Student: The target is protein E6 from Sus scrofa papillomavirus 1: MAERPADLEGLCCRLGIQHSDLLLNCIFCNRHLSVGDLLSFMWKELQIVWRKDWPYGACSPCIKLQAEVQCWRDFHSSVFGETLEKEEGQPLANITVRCTVCWKKLGGYEKIVLVDNGQRFHYIGTGIRGLCLFCLRERQARRRPPPPPSSSSDTDSDEGPETWV

The starting minibinder is: NRLRRLAYRLRNGDFTDEDEEELDELEEEFDAAMYAMLDEPPPAAGRESRRAARRRLRRLRAAQ

Predicted structure:
């Protein structure tokens, strides 16, 4: 059988169609991806999943939901960039990081912004996460109201949906 | 839909043992797809199960 494409661009090329003509279902909810979902999926550099020789992607709402659940379920630790480089034995530029919230693969600039803003990186599952530029800016825009005292948790190791993002 | 319900219950503090079991079922169904989509290695064979790891982490947090 011919080789299975790994990404949306390759799939559209194999089928001889444009993205707007692609009918792709979300592997999580089985609904059709909108054009916006398809473009978002490609921009995040996510790979197509093949199940029983049928291609699937993921819609943007399911991606965010899965990312939230993964943080809750599989969190291991949080570190600053200097520590991350030591533990990985590589410069930050060479370390693959995906967004904690939306799974976008972070560019080199985005990783530098996290360091300059005193933000942490997180070991979650078998991957490394950090906020992409868009999600970081969204987080900063929302943090103006102080949280209630009883919702305060401990340090960088305490993970909940509210305190995580 | 099942995942949305679980996330809602988690955020509202209503997360039960039954919800944890349902999450474990979803985890088994979707993990291979999730790691393939992320282009990340799956958890290594012989590692502690995610269910056991979550319980251990919960116990450690409760002990503090």
């Amino acid at each position: 059988m011919a080789e299975r494409p790994a990404d949306l661009e390759g799939l559209c090329c194999r089928l001889g169609i444009q993205h707007s003509d692609l009918l792709l279902n979300c592997i999580f909810c089985n609904r059709h991806l909108s054009v916006g979902d398809l473009l978002s999926f490609m921009w995040k550099e996510l790979q197509i999943v093949w199940r029983k020789d049928w291609p699937y992607g993921a819609c943007s709402p399911c991606i965010k939901l899965q990312a939230e659940v993964q943080c809750w379920r599989d969190f291991h630790s949080s570190v600053f960039g200097e520590t991350l480089e030591k533990e990985e034995g590589q410069p930050l530029a060479n370390i693959t990081v995906r967004c904690t919230v939306c799974w976008k693969k972070l560019g080199g600039y985005e990783k530098i912004v996290l360091v300059d803003n005193g933000q942490r990186f997180h070991y979650i599952g078998t991957g490394i996460r950090g906020l992409c530029l868009f999600c970081l800016r969204e987080r900063q825009a929302r943090r103006r109201p102080p949280p209630p005292p009883s919702s305060s948790s401990d340090t960088d190791s305490d993970e909940g949906p509210e305190t995580w993002v | 839909n099942r995942l949305r319900r679980l996330a809602y219950r988690l955020r509202n503090g209503d997360f039960t043992d039954e919800d944890e079991e349902e999450l474990d079922e979803l985890e088994e169904e979707f993990d291979a797809a999730m790691y393939a989509m992320l282009d990340e290695p799956p958890p290594a064979a012989g590692r502690e199960s995610r269910r056991a790891a979550r319980r251990r982490l919960r116990r450690l947090r409760a002990a503090q």

Tutor: Every structure and effect we discuss comes from computer prediction rather than measurement.

Student: Binder M37, in helix 2, nestles among target F41, L46, V49, G57 and A58. Does M37A leave binding better or worse?

Tutor: Neither; predicted binding looks about equal. Alanine gives up those contacts but keeps the backbone hydrogen bond to target Q47, so filling this hydrophobic pocket seems optional. The parent sequence stays.

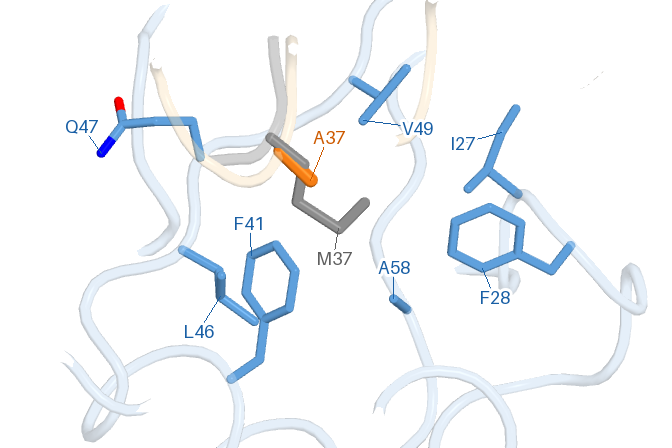
M37A near target F41, L46 and V49, with the old side chain gray, the new orange and target residues blue. Here and below, any dashes link polar atoms that lie close in one sampled model; some don't hold up in repeat predictions, and the text doesn't count them.

Student: Binder R4 in helix 1 touches target L65, and L23 in helix 2 touches target R73. Would R4Q+L23F+M37R make a poorer binder?

Tutor: Yes, a poorer one is predicted, with no reliable pose. Arginine's charge may suit the greasy pocket badly, though the three effects are inseparable.

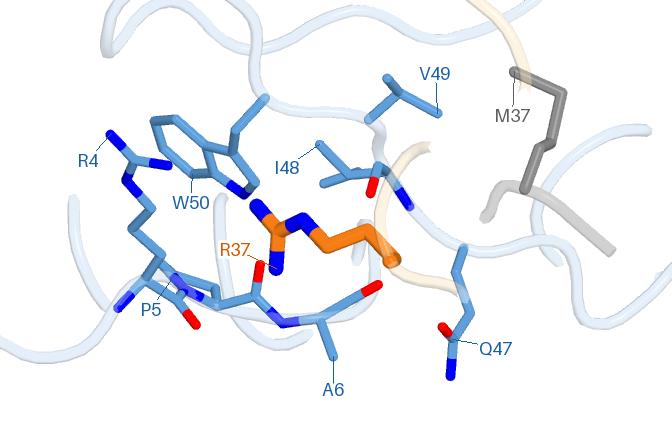
M37R, overlaid on the earlier pose, near target Q47, V49 and W50.

Student: Binder E27 salt-bridges target R73, L38 lies against target R98 and W103, and loop residue D39 touches target Q47. Would E27Y+L38S+D39P be preferred over the parent sequence?

Tutor: No; neither is predicted to bind better, so the parent stays. The pose shifts, Y27 spreads across target Q66, V69, Q70 and R73 and hydrogen-bonds to D74, S38 hydrogen-bonds to target W103, and P39 keeps its contact. These gains may offset the lost salt bridge.

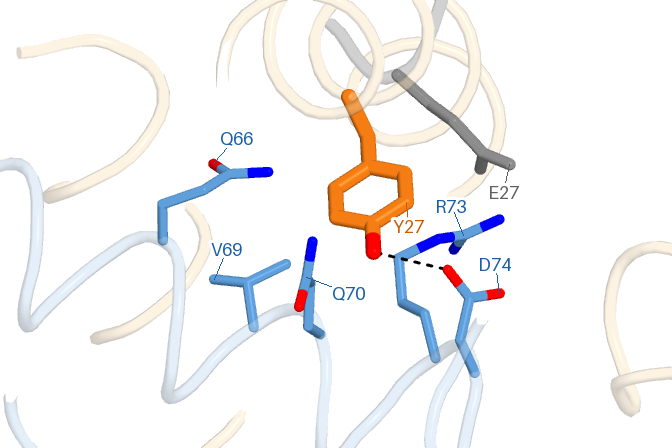
E27Y beside target V69, R73 and D74.

Student: Binder R11 pairs with target E68, and F30 rests on target F28. Does R11Q+F30V+L38F make the binder stick better?

Tutor: No, predicted binding worsens, and no trustworthy pose emerges. Losing a charge pair, losing an aromatic contact or crowding target W103 could each contribute.

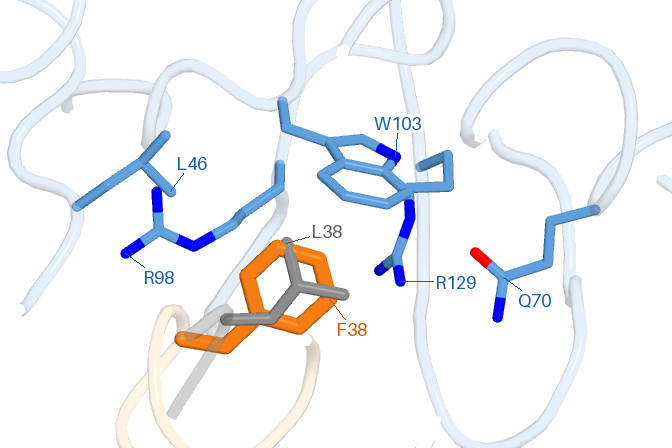
L38F near target R98 and W103.

Student: Binder M34 lies against target Q70 and W103, and E40 salt-bridges target R129. Does R11N+M34W+E40D strengthen binding?

Tutor: No, it is predicted to weaken, again without a dependable pose. Tryptophan may be too bulky, or the shorter side chains may miss their charged partners.

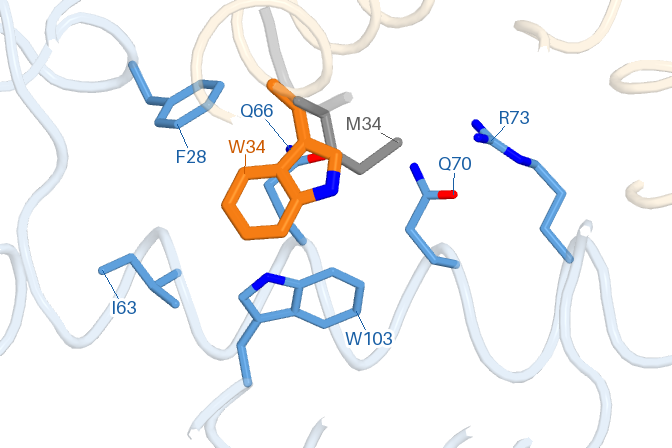
M34W near target F28, Q70 and W103.

Student: In what direction, if any, would D39E, beside target Q47, move binding?

Tutor: It stays put in the prediction, and we keep the parent. The longer glutamate adds salt bridges to target R98 and K105, but water may compete for such pairs.

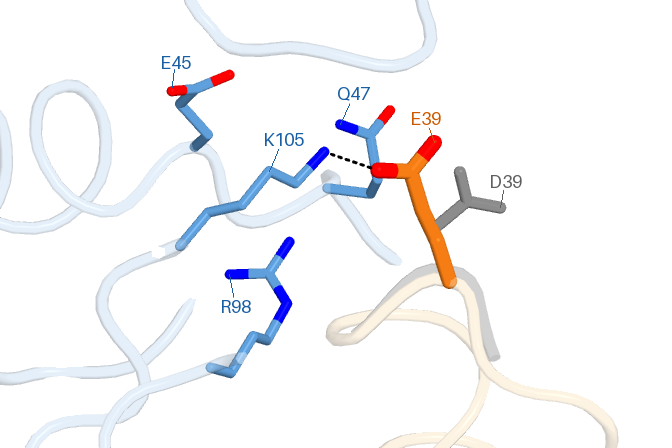
D39E with target Q47, R98 and K105.

Student: Tell me whether R4Q alone, against target L65, leaves binding better or worse.

Tutor: Better, by prediction, and this mutant becomes the parent sequence. Glutamine still touches L65, while binder D39 loses target Q47. The contacts don't explain the gain.

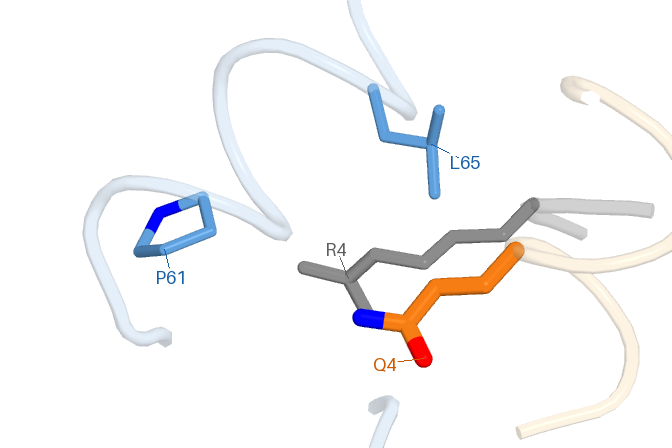
R4Q near target P61 and L65.

Student: Binder A36 grazes target Q47 and V49, L38's backbone hydrogen-bonds to target R98, and L57 in helix 3 touches target W72. Suppose A36Q+L38H+L57M were present: would binding be poorer?

Tutor: Yes, the prediction is poorer. The pose shifts, Q36 meets target V49, and H38 trades its backbone bond for a hydrogen bond to target R129. M57 finds no stable partner. Losing the two leucines' interactions may outweigh the gains.

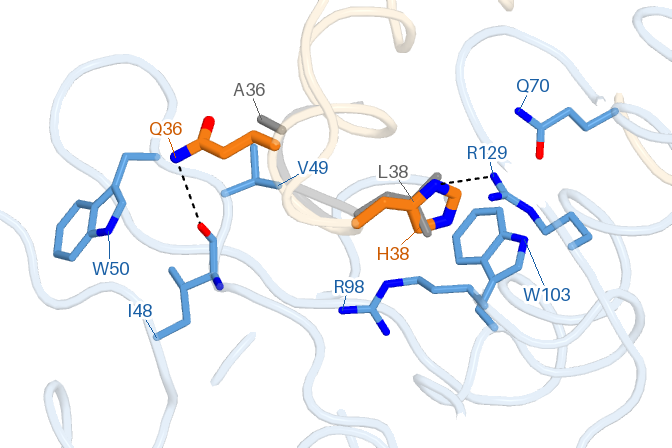
L38H and A36Q near target V49, W103 and R129.

Student: Binder A7 brushes target L65, R11 pairs with target E68, and S49 in helix 3 brushes target R73 and H76. Would A7V+R11K+S49H be preferred?

Tutor: Yes, it is predicted to bind far better and becomes the parent sequence. V7 grazes target V69, K11 keeps the salt bridge, and H49 hydrogen-bonds to target D74. In helix 2, binder E29, F30 and D31 pick up target R51, Q66 and R73, respectively. Better overall seating may explain it, but no single substitution can take credit.

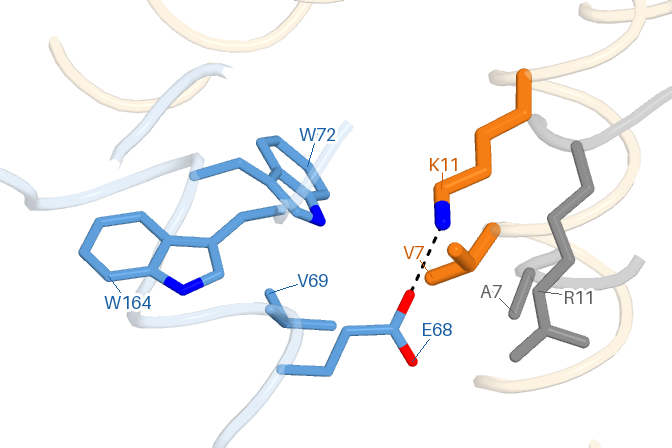
R11K and A7V near target E68 and V69, with the old binder overlaid on the new pose.

Student: Binder A33 sits on target I27, D39 touches target Q47, and R56 skims target W72 and R73. Does A33G+D39S+R56K help it stick?

Tutor: No, predicted binding is far worse. G33 and S39 make only glancing contacts, K56 has no lasting one, and binder H49 loses target D74. Glycine removes a methyl group and may loosen helix 2.

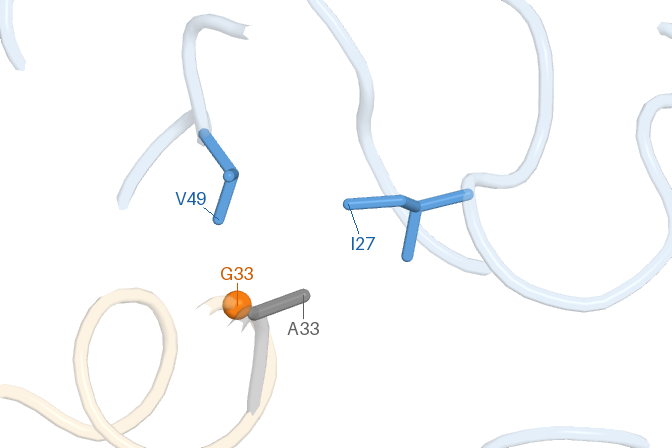
A33G beside target I27 and V49.

Student: Binder R50 lies against target R73 despite their like charges, and L60 grazes target V165. Does A33D+R50Q+L60I strengthen binding?

Tutor: No, it is predicted to be much weaker. Q50 only skims target H76, and I60 loses contact. D33 salt-bridges target R51, which binder E29 releases, but it also puts charge against hydrophobic target I27 and V49, a plausible cost.

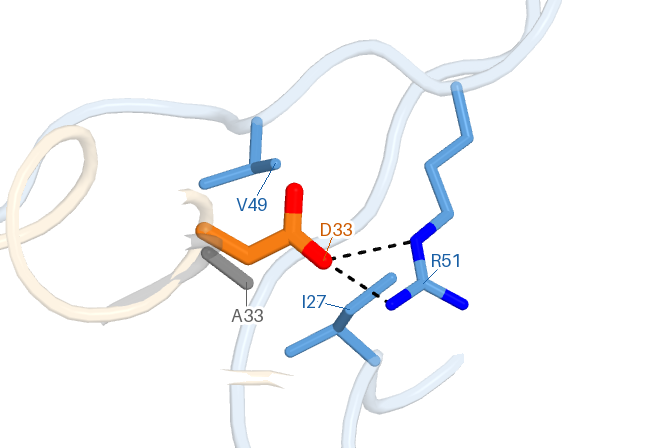
D33 from A33D among target I27, V49 and R51.

Student: Which way would M34L, against target Q70 and W103, move binding?

Tutor: Neither way, as modelled, so the parent remains. Leucine keeps W103 and swaps Q70 for target F28, suggesting that either medium-sized hydrophobic residue fits.

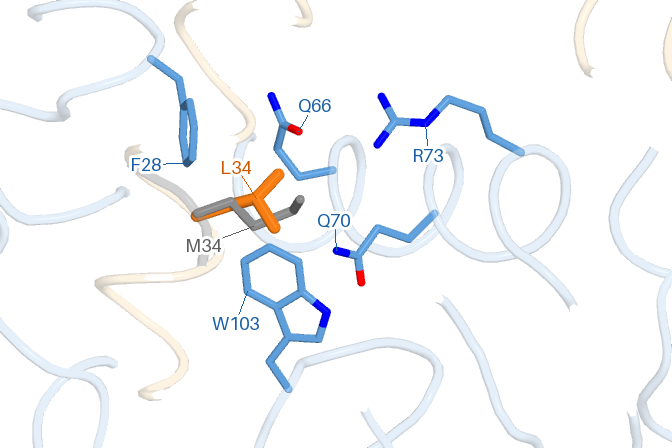
M34L near target F28, Q70 and W103.

Student: Binder loop residue P43 lightly contacts target T126. Is binding better or worse with P43K?

Tutor: It looks about equal in the prediction, and the parent stands. Lysine settles on T126 and hydrogen-bonds to target H76, but binder Y35 loses its hydrogen bond to target Q70, perhaps an even trade.

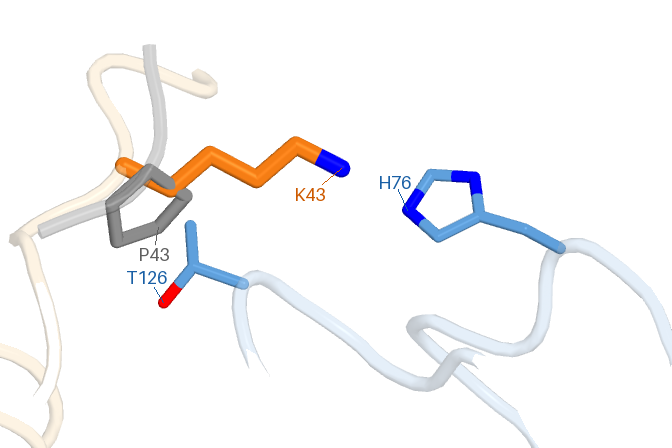
P43K with target H76 and T126.

Student: Binder R50 and A53 both contact target R73, while R54 brushes target W72. Would R50F+A53D+R54Q make a poorer binder?

Tutor: Yes, a far poorer one is predicted. F50 moves to target D74 and H76, D53 has no stable contact, and Q54 only grazes target R73 and F75. The binder's E29, F30 and D31 contacts gained earlier vanish too, so helix 3 may help seat helix 2.

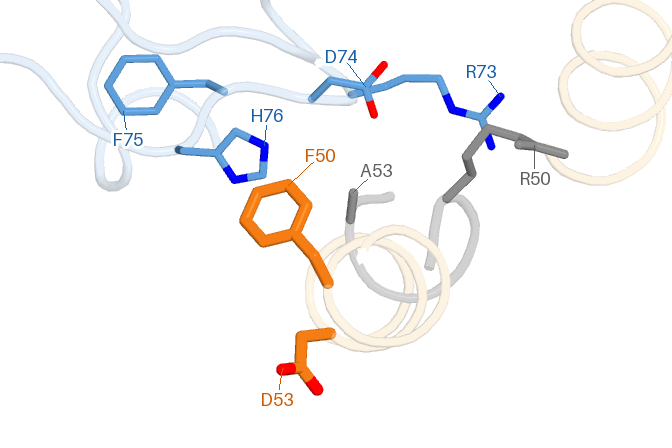
R50F and A53D near target R73, D74 and H76, with the old binder overlaid on the new pose.

Student: Would E27R, at the salt bridge with target R73, be preferred over the parent sequence?

Tutor: No, the parent is predicted to bind far better. R27 pairs with target D74 but puts positive charge beside R73, and the same three helix 2 contacts disappear. Since tyrosine was tolerated here alongside other substitutions, repulsion probably matters more than the missing acid.

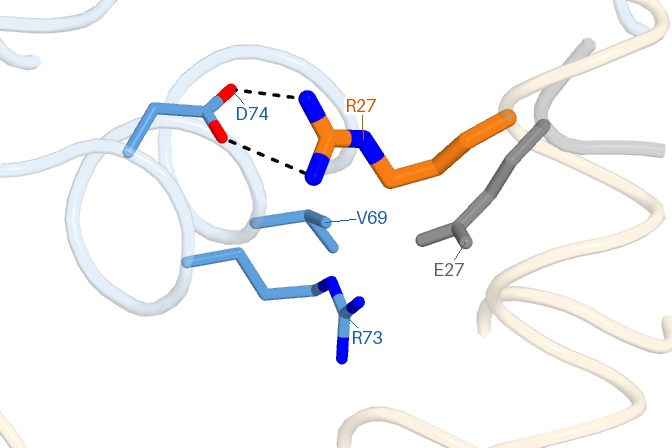
E27R beside target R73 and D74.

Student: Binder E29 salt-bridges target R51, R50 touches target R73, and L60 skims target V165. Does E29D+R50E+L60W improve binding?

Tutor: No, predicted binding drops sharply. The pose shifts, D29 holds R51 only through a backbone hydrogen bond, and neither E50 nor W60 stays in contact. Binder E27 also loses its bridge to R73. Aspartate may be too short, though the other substitutions could be responsible.

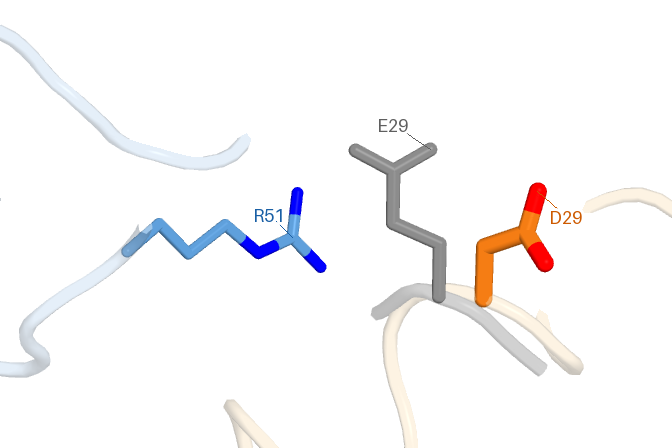
E29D near target R51.

Student: Binder Q4 grazes target L65, Y35 hydrogen-bonds to target Q70, and M37 fills the hydrophobic pocket. Does Q4T+Y35E+M37R strengthen binding?

Tutor: No, it is predicted to be far weaker, with no credible pose. Both mutants containing M37R lose their pose, which suggests that buried charge is costly, although it never appears alone.

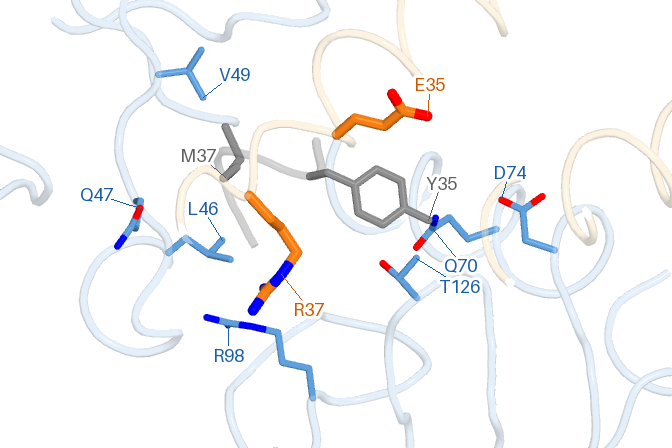
M37R and Y35E, overlaid on the earlier pose, near target L46, V49 and Q70.

Student: Which design comes out best?

Tutor: R4Q+A7V+R11K+S49H, with a confidently modelled interface and far better predicted binding than the start: NRLQRLVYRLKNGDFTDEDEEELDELEEEFDAAMYAMLDEPPPAAGREHRRAARRRLRRLRAAQ

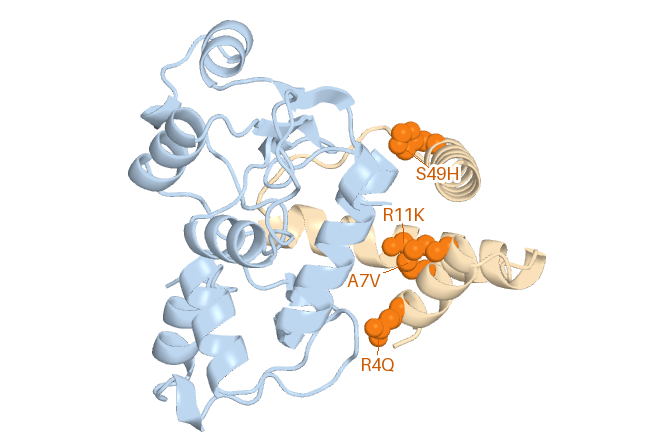
The final complex, with the target pale blue, the binder pale orange and changed side chains as orange spheres.

Student: What does this target want from a binder?

Tutor: The predictions favor a hydrophobic face on helix 2: binder F30 on target F28, A33 on I27, methionine or leucine at 34 and L38 against W103, and methionine or alanine at 37 by the F41 pocket. Around it, they favor acids, with binder E27 and D31 facing target R73, and E29 facing R51.

In helix 1, they favor glutamine over arginine at 4, and a positive residue at 11 for target E68. V7, K11 and H49 are supported only as a group. In helix 3, binder H49 meets target D74, R50 and A53 meet R73, and L57 meets W72. Extra loop contacts from positions 39 and 43 bring little.

The clearest thing to avoid is arginine at 27. Arginine at 37, glycine or aspartate at 33, and replacing binder R50 also look unfavorable, though that evidence comes only from combined substitutions.